Interviewer: The target is a DUF2470 domain-containing protein from Mortierellaceae, possibly just one domain of it: MQRRAQKQKDPIAEYSARLCEYINSQPAVALSYARYFGEYSTATKATVTSIDQNGFDIVCHDQGEEHEVRVAFSYSLHAVSQARDELLSLAKEAETALRGSDPQSQPIGDITGSGCADDAGDAAGISGDLP

The starting antibody Fv, with each chain numbered sequentially: VH: QVQLQESGAELVRPGASVKLSCKASGYIFTDYSMNWVKQRPGQGLEWIGNIKMSDGSTNYNQKFKDKATLTVDKSSNTAYIQLSSPTSEDSAVYYCTRFFVDVSYWGQGTTLTVSA VL: DIQLTQSPALMSASPGEKVTMTCSASSSVDYIYWYQQKPRSSPKPWIYLTKLLESGVPARFSGSGSGTSYSLTISSMEAEDAATYYCQQDQSNRYTFGGGTKLELK

Folding the sequences together gives this model.
């Protein structure tokens, strides 16, 4: 009789609620994920609902309907610092692709009307956006 | 790469309105909020407030709501802080900073000196 | 707004000493963030989400706490650790910094 190996604890799931808060405090970024990775190019609202070591879930509104989207990370994460890097990288990818070669283009932001360095030579690593 | 370039040092007389700038590059300016932080010489950090770049809505520290006005110019990717009726208490370094998912980028800081 | 009180305002430690400084919040917060600042430099993110070290931060640093009571600990003081440390919170989309703890090398 062979023991099953216990699943390794997901180090990202503990911080899921907080990471979701950071993304959702920047509704335009959340929307960019849904539009690009979810292919809901006309979505008008998006909310990140959970994050784990393999990716994150989004609920978006498109043409009067609600949709669920799953965005996968490039690899299975082992640390919150990797989640920070992946979320930043995916945001940059989505934002760039949605604007094509025109950086002055502005995506539709949060439809609820919510209003949105380097530094003095130091590298920065503090938490994400404050609404 | 993200860069926040703040305007140069300012020397102003008490009561003369002053407006400091923070020009952003390397990211989509209107997708993120911009924060402002004050630090007087030899003193601690104080959060002034933030502004959403997409629509100009603001969220202020109560201490600064009658002192500071945050604005944006989306066409130049520039955030501003305007200080009304400056006094010597407003002499400080002013930082702009952008946060996303526990990662922050800070401008280099702008030194404001208010002296008679 | 939630007020953060750091204690002590000023402290000294000899090389090798254990250092502990505290950050108290006027009401419960979910997380505390720590910054290190040296003279003539911008603040440097140091500890995030209460206990996670920023890249390049030495393992002798640790953060702990919950609710209204948080601390930063250096297990063994080194000369380069002399700096001012600030705690910060961002509960309810509002940002507050503590007054700082200046740590000097004795």
């Amino acid at each position: 009789m062979q023991r099953r190996a216990q699943k390794q604890k997901d180090p990202i799931a503990e911080y899921s609620a907080r990471l979701c808060e950071y993304i959702n405090s920047q509704p335009a970024v959340a929307l960019s994920y849904a539009r690009y990775f979810g292919e809901y190019s006309t979505a008008t609202k998006a909310t990140v609902t959970s994050i784990d070591q393999n990716g994150f879930d989004i609920v978006c509104h498109d043409q009067g309907e609600e949709h669920e989207v799953r965005v996968a990370f490039s690899y299975s994460l082992h640390a919150v610092s990797q989640a920070r890097d992946e979320l930043l990288s995916l945001a940059k990818e989505a934002e760039t692709a949605l604007r094509g070669s025109d950086p002055q283009s502005q995506p539709i932001g949060d439809i609820t009307g919510s209003g949105c360095a380097d530094d003095a030579g130091d590298a920065a690593g503090i938490s994400g956006d404050l609404p | 790469q993200v860069q926040l370039q703040e305007s140069g040092a300012e020397l102003v007389r008490p009561g003369a309105s002053v407006k400091l700038s923070c020009k952003a590059s390397g990211y989509i300016f209107t997708d993120y909020s911009m924060n402002w932080v004050k630090q007087r010489p030899g003193q601690g950090l104080e959060w002034i407030g933030n502004i959403k770049m997409s629509d100009g809505s603001t969220n202020y520290n109560q201490k600064f709501k009658d002192k500071a006005t945050l604005t944006v110019d989306k066409s130049s990717n520039t955030a501003y802080i305007q200080l009304s009726s400056p006094t010597s208490e407003d002499s400080a370094v002013y930082y702009c900073t952008r946060f996303f998912v526990d990662v922050s980028y800070w401008g280099q800081g702008t030194t404001l000196t208010v002296s008679a | 707004d939630i007020q953060l009180t750091q204690s002590p305002a000023l402290m000294s430690a000899s090389p090798g000493e254990k250092v502990t400084m505290t950050c108290s919040a006027s009401s419960s917060v979910d997380y505390i963030y720590w910054y290190q600042q040296k003279p003539r430099s911008s603040p440097k993110p140091w500890i995030y989400l209460t206990k996670l070290l920023e890249s390049g931060v030495p393992a002798r640093f640790s953060g702990s706490g919950s609710g209204t009571s948080y601390s930063l600990t250096i297990s063994s003081m080194e000369a380069e650790d002399a700096a001012t440390y600030y705690c910060q919170q961002d509960q309810s989309n509002r940002y507050t910094f503590g007054g700082g703890t200046k740590l000097e090398l004795k």

Designer: All the structures and binding outcomes here are computed predictions, not measurements.

Interviewer: VL Leu52, in CDR-L2, rests against target Tyr15 and Val80. Would the binder bind better or worse after L52I?

Designer: Neither; predicted binding is similar, so the starting design remains the reference. The pose shifts, but isoleucine, equally hydrophobic, keeps both partners.

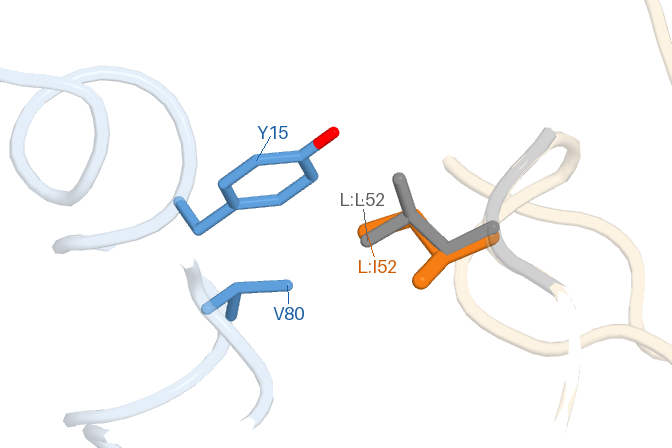
VL L52I beside target Tyr15 and Val80, with the old side chain gray, the new one orange and target residues blue. Here and below, any dashes link polar atoms that lie close in one sampled model; the text follows the consensus of the predictions, so the two can differ.

Interviewer: VH Ser104, in CDR-H3, has no steady contact with the target. How does S104W look for binding?

Designer: Unremarkable, with predicted binding about unchanged. The pose is different, but tryptophan finds no lasting partner either.

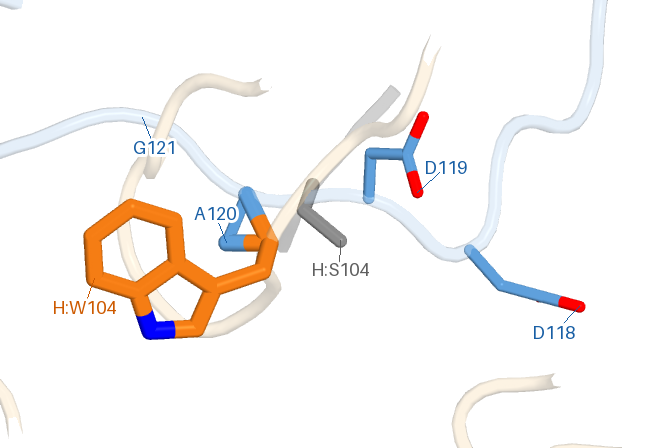
VH S104W with target Asp118, Asp119, Ala120 and Gly121.

Interviewer: VL Gln91, in CDR-L3, only grazes target Arg18. Hypothetically, would Q91E make binding worse or better?

Designer: Better, by the prediction, and this becomes the reference. Glutamate forms a salt bridge with Arg18 in a shifted pose, so the gain probably comes from adding a complementary charge at almost the same size.

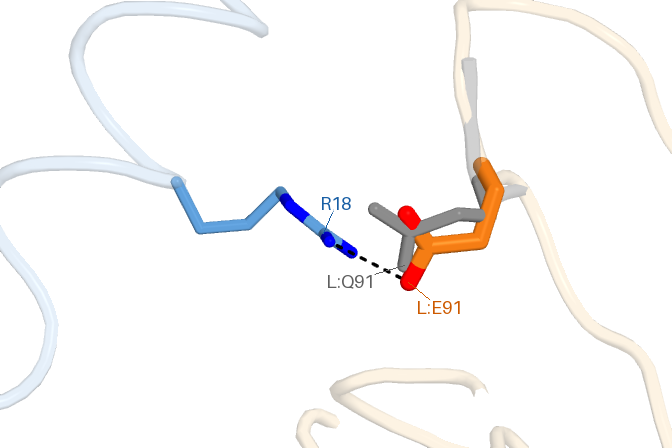
VL Q91E with target Arg18.

Interviewer: VL Asp30, in CDR-L1, also has a salt bridge to target Arg18. Rate D30S as positive, negative or null for affinity.

Designer: Negative in the model, so we keep the reference. Serine makes no steady contact here, and the unreplaced bridge may be the cost.

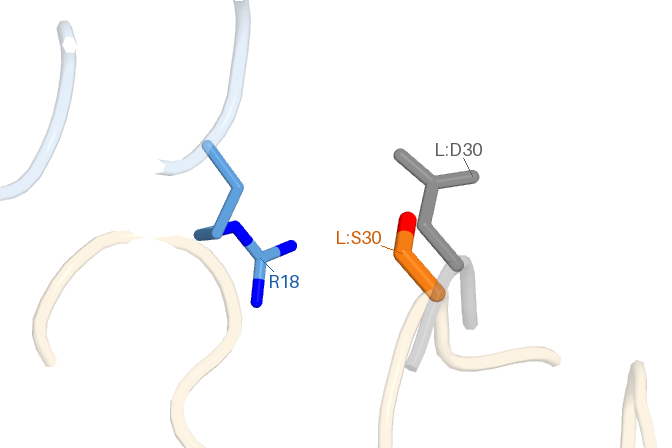
VL D30S with target Arg18.

Interviewer: VH Tyr105, in CDR-H3, has no stable target partner, while VL Tyr31, in CDR-L1, lies against target Tyr15 and Arg18. Would VH Y105W + VL Y31D be a step backward?

Designer: Yes, predicted binding worsens sharply, with a different pose. Trp105 gains no steady contact, and Asp31 trades the ring's packing for a salt bridge to Arg18. That may be a poor exchange, but this step can't separate the mutations.

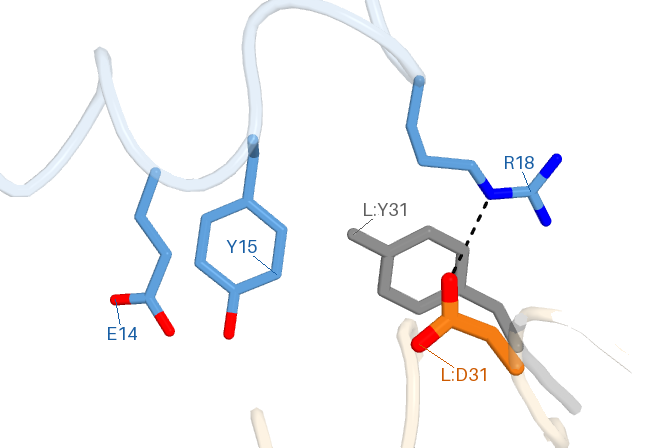
VL Y31D with target Glu14, Tyr15 and Arg18.

Interviewer: Does VL Y31R alone, replacing that same ring against target Tyr15 and Arg18, favour binding or disfavour it?

Designer: It strongly disfavours it in the model. The ring's packing goes, and a positive charge now sits near Arg18. The pose shifts, and VH Tyr32 and Ser33 lose hydrogen bonds to target Glu95 and Gln26. Repulsion may contribute, but the missing ring is common to both replacements.

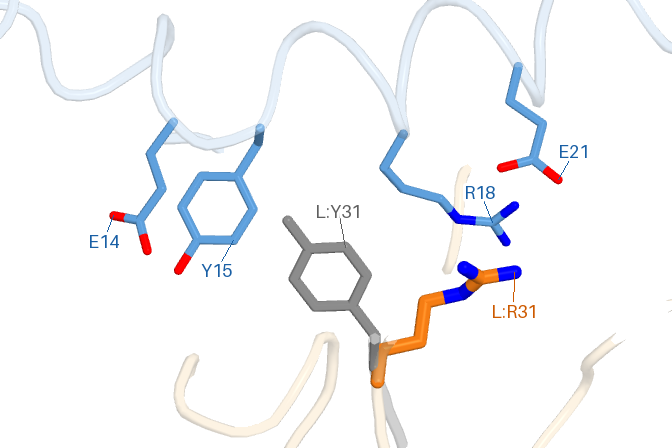
VL Y31R with target Glu14, Tyr15, Arg18 and Glu21.

Interviewer: In CDR-H3, VH Val101 contacts target Arg84 and Leu87. VH Asp102 packs against target Tyr22 and hydrogen-bonds to it, with a backbone bond to Arg84. Better or worse after V101L + D102S?

Designer: Better, the prediction says, and both enter the reference. Leu101 reaches target Leu19, Ile23, Leu87 and Leu88, Ser102 hydrogen-bonds to Arg84, and VH Phe100 picks up Tyr22. The longer side chain plausibly fills this hydrophobic patch between helices more fully, though neither mutation can take sole credit.

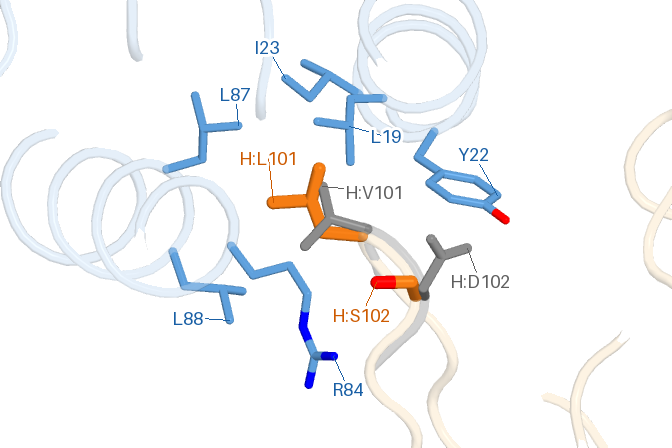
VH V101L + D102S with target Leu19, Tyr22, Ile23, Arg84, Leu87 and Leu88.

Interviewer: VL Tyr31 sits against target Tyr15 and Arg18, and VL Leu52 against Tyr15 and Val80. How does Y31D + L52Y look?

Designer: Poor; predicted binding deteriorates greatly. Asp31 bridges to Arg18 again, while Tyr52 keeps leucine's partners and adds a hydrogen bond to Tyr15. Elsewhere, contacts vanish, including VL Lys51's salt bridge to target Glu14. Losing Tyr31 is my suspect, although Tyr52 could share the blame.

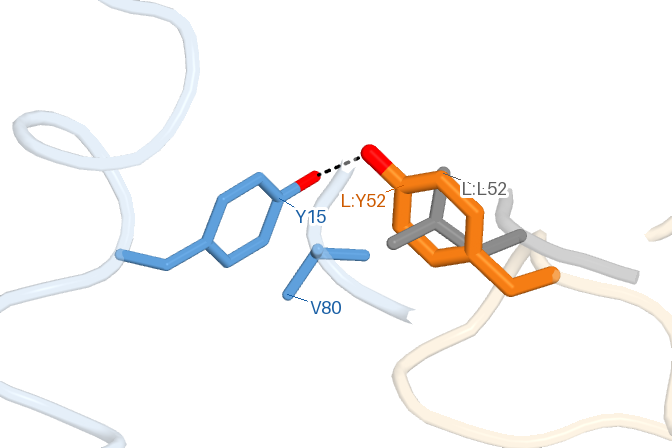
VL L52Y with target Tyr15 and Val80.

Interviewer: In this reference, VL Asp30 still bridges to target Arg18. Would D30S now make binding worse or better?

Designer: Neither, as modelled, so the reference stands. This time the pose shifts and serine hydrogen-bonds to Arg18, perhaps making up for the bridge.

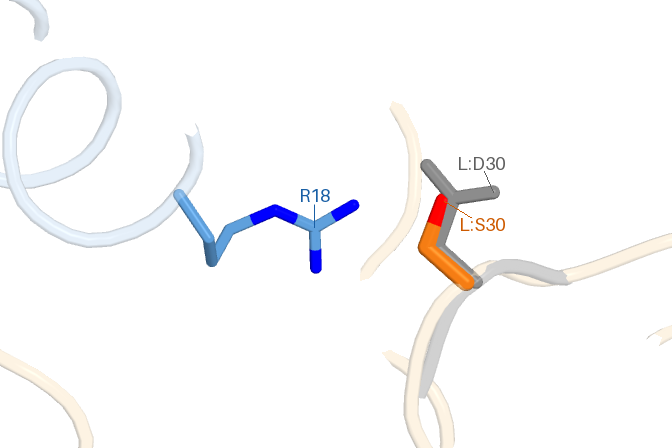
VL D30S beside target Arg18.

Interviewer: VH Ser33, in CDR-H1, hydrogen-bonds to target Gln26 through both backbone and side chain. Positive, negative or null for S33R?

Designer: Negative for predicted affinity. Arginine holds no steady contact, and nearby VH Ile28 and Asp31 lose packing against target Glu95 and Ala28, respectively. It is probably too long for the close approach serine allows.

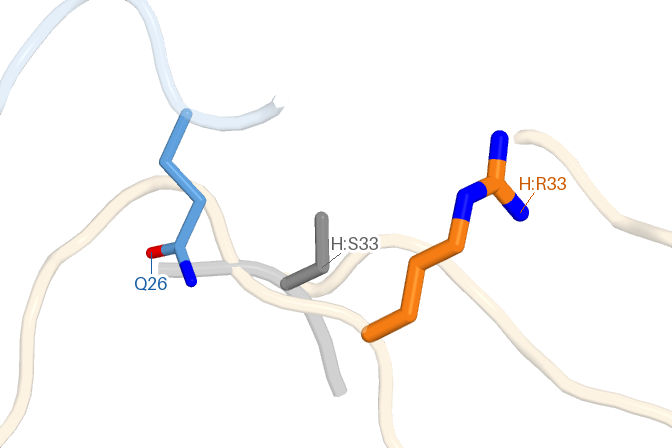
VH S33R with target Gln26.

Interviewer: VL Tyr33, in CDR-L1, hydrogen-bonds to target Tyr22. Would Y33V be a step backward?

Designer: No, a predicted step forward, and our new reference. Valine itself has no steady target contact, but the pose shifts. VH Ser102 now packs against Tyr22, VL Glu91 against Arg18, and VL Ser92 makes a backbone hydrogen bond with target Glu21. Some VH packing is lost, including Leu101's against Ile23. Removing the ring may let the neighbouring loops settle more favourably.

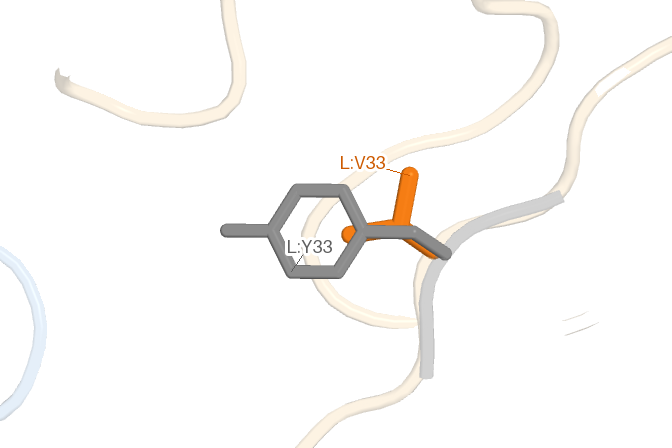
VL Y33V, with no target residue near enough to be drawn.

Interviewer: VH Leu101 now nestles against target Tyr22, Arg84, Leu87 and Leu88, and VL Leu49, in CDR-L2, against Tyr15. Does VH L101S + VL L49I favour binding or disfavour it?

Designer: It heavily disfavours it in the prediction, which yields no reliable placement to read contacts from. Small, polar serine would leave the hydrophobic patch poorly filled, but the branching of Ile49 could also matter.

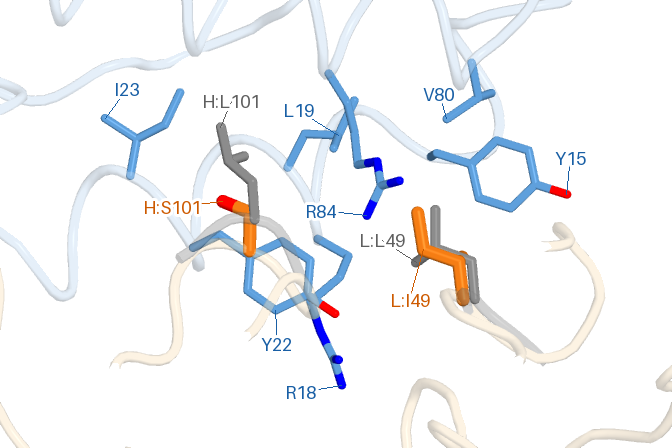
VH L101S + VL L49I overlaid on the reference pose, with target Tyr15, Arg18, Leu19, Tyr22, Ile23, Val80 and Arg84.

Interviewer: VH Ile28, in CDR-H1, leans on target Glu95 and Arg99. VH Phe100, in CDR-H3, meets target Ile23, Gln26, Val29 and Leu88. Better or worse after I28Q + F100D?

Designer: Much worse, the model suggests, and it can't position the binder with confidence. Burying aspartate among mostly hydrophobic residues should be costly, though I28Q's share is unknown.

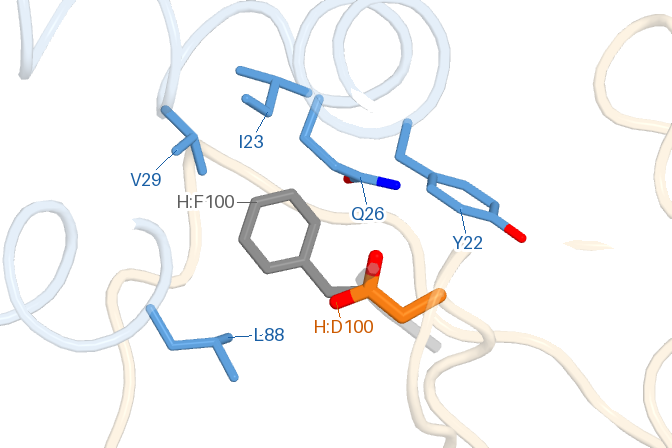
VH F100D overlaid on the reference pose, with target Tyr22, Ile23, Gln26, Val29 and Leu88.

Interviewer: VH Ser54, in CDR-H2, just brushes target Pro27 and Ala28. How does S54D look?

Designer: Unremarkable; predicted binding holds steady, and so does the reference. The pose shifts and aspartate finds no lasting partner, as might be expected at the interface's edge.

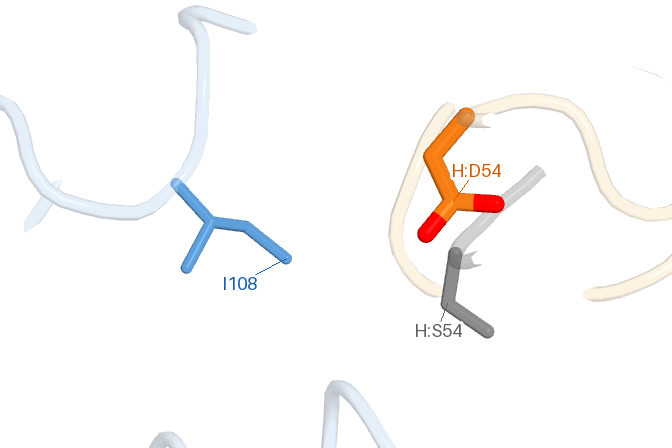
VH S54D with target Ile108.

Interviewer: With Y33V in place, VL Asp30 retains its bridge to target Arg18. Would D30S make this binder worse or better?

Designer: Neither, in the prediction, so Asp30 stays. Serine hardly reaches Arg18, but VH Phe100 gains packing against Tyr22 and VL Ser92 a further hydrogen bond to Glu21. The bridge's value seems to depend on the surrounding design.

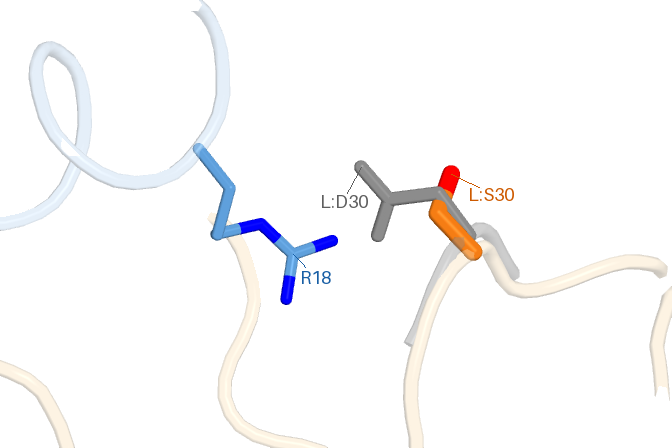
VL D30S near target Arg18.

Interviewer: Take VH Ser54, skimming target Pro27 and Ala28, and VH Leu101, against target Tyr22, Arg84, Leu87 and Leu88. How do you rate S54G + L101Y?

Designer: Strongly negative for predicted affinity, with no trustworthy pose. Tyrosine may be too bulky where leucine fits. Position 54 tolerated aspartate, which points toward L101Y, but glycine's flexibility can't be excluded.

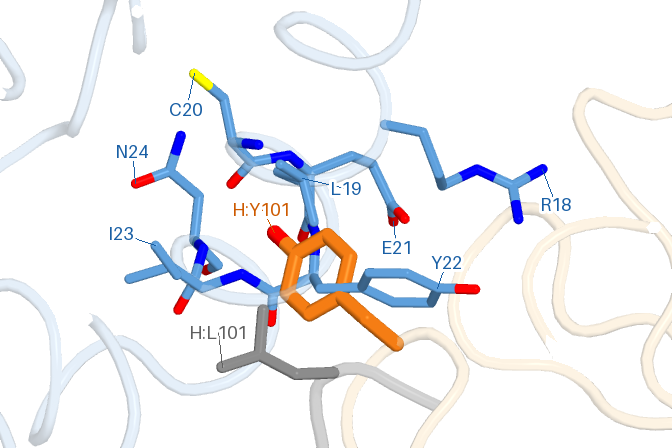
VH L101Y overlaid on the reference pose, with target residues Arg18 through Asn24.

Interviewer: VL Leu49 packs against target Tyr15. Would L49V alone be a step backward?

Designer: Yes, a large one in the model. Valine still touches Tyr15, but the pose shifts, VH Val103 loses its packing against Arg84, and VL Asp30 its bridge to Arg18. Leucine's shape may help seat the binder, which would also fit the result with isoleucine, though the contacts don't fully explain so large a drop.

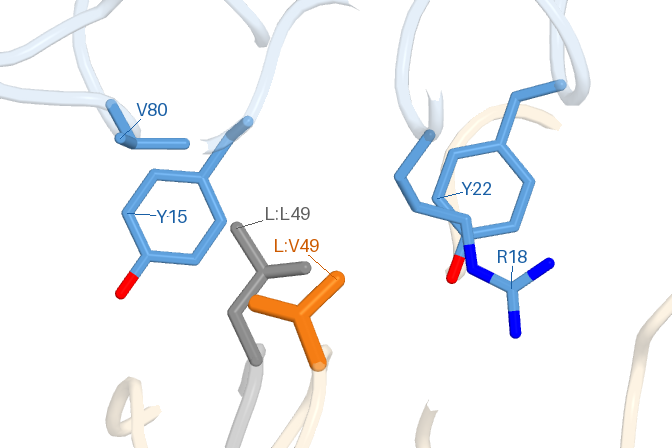
VL L49V with target Tyr15, Arg18, Tyr22 and Val80.

Interviewer: Which design comes out best overall?

Designer: The reference carrying VH V101L + D102S and VL Y33V + Q91E. It is predicted to bind far better than the start, with a confidently modelled interface: VH: QVQLQESGAELVRPGASVKLSCKASGYIFTDYSMNWVKQRPGQGLEWIGNIKMSDGSTNYNQKFKDKATLTVDKSSNTAYIQLSSPTSEDSAVYYCTRFFLSVSYWGQGTTLTVSA VL: DIQLTQSPALMSASPGEKVTMTCSASSSVDYIVWYQQKPRSSPKPWIYLTKLLESGVPARFSGSGSGTSYSLTISSMEAEDAATYYCQQDESNRYTFGGGTKLELK

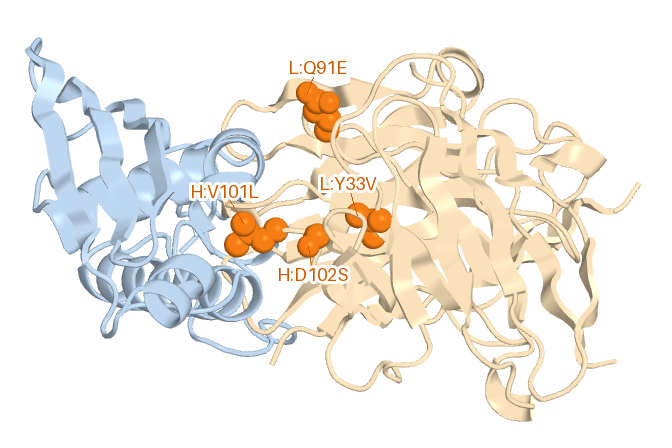
The final complex, target pale blue and binder pale orange, with side chains that differ from the start as orange spheres.

Interviewer: What does this target want from a binder?

Designer: The predictions favour a hydrophobic CDR-H3 tip, with phenylalanine at VH 100 and leucine at VH 101, covering target Tyr22, Ile23, Val29, Leu87 and Leu88. Serine at VH 102 accompanies them, bonding to Arg84. These preferences come from paired mutations, so they are less certain individually.

Around target Tyr15, the predictions favour tyrosine at VL 31 and leucine at VL 49, while VL 52 accepts leucine or isoleucine. Target Arg18 suits acidic partners: Glu91 helps, alongside VL Asp90 and the sometimes dispensable Asp30. VL Lys51 and Glu54 also pair with target Glu14 and Arg84, though neither is varied. Serine suits VH 33 beside Gln26, and valine is preferred to tyrosine at VL 33.

The predictions argue against either charge in place of VL Tyr31, shortening VL Leu49, arginine at VH 33 and, more tentatively, a charge at VH 100 or a much smaller or larger side chain at VH 101.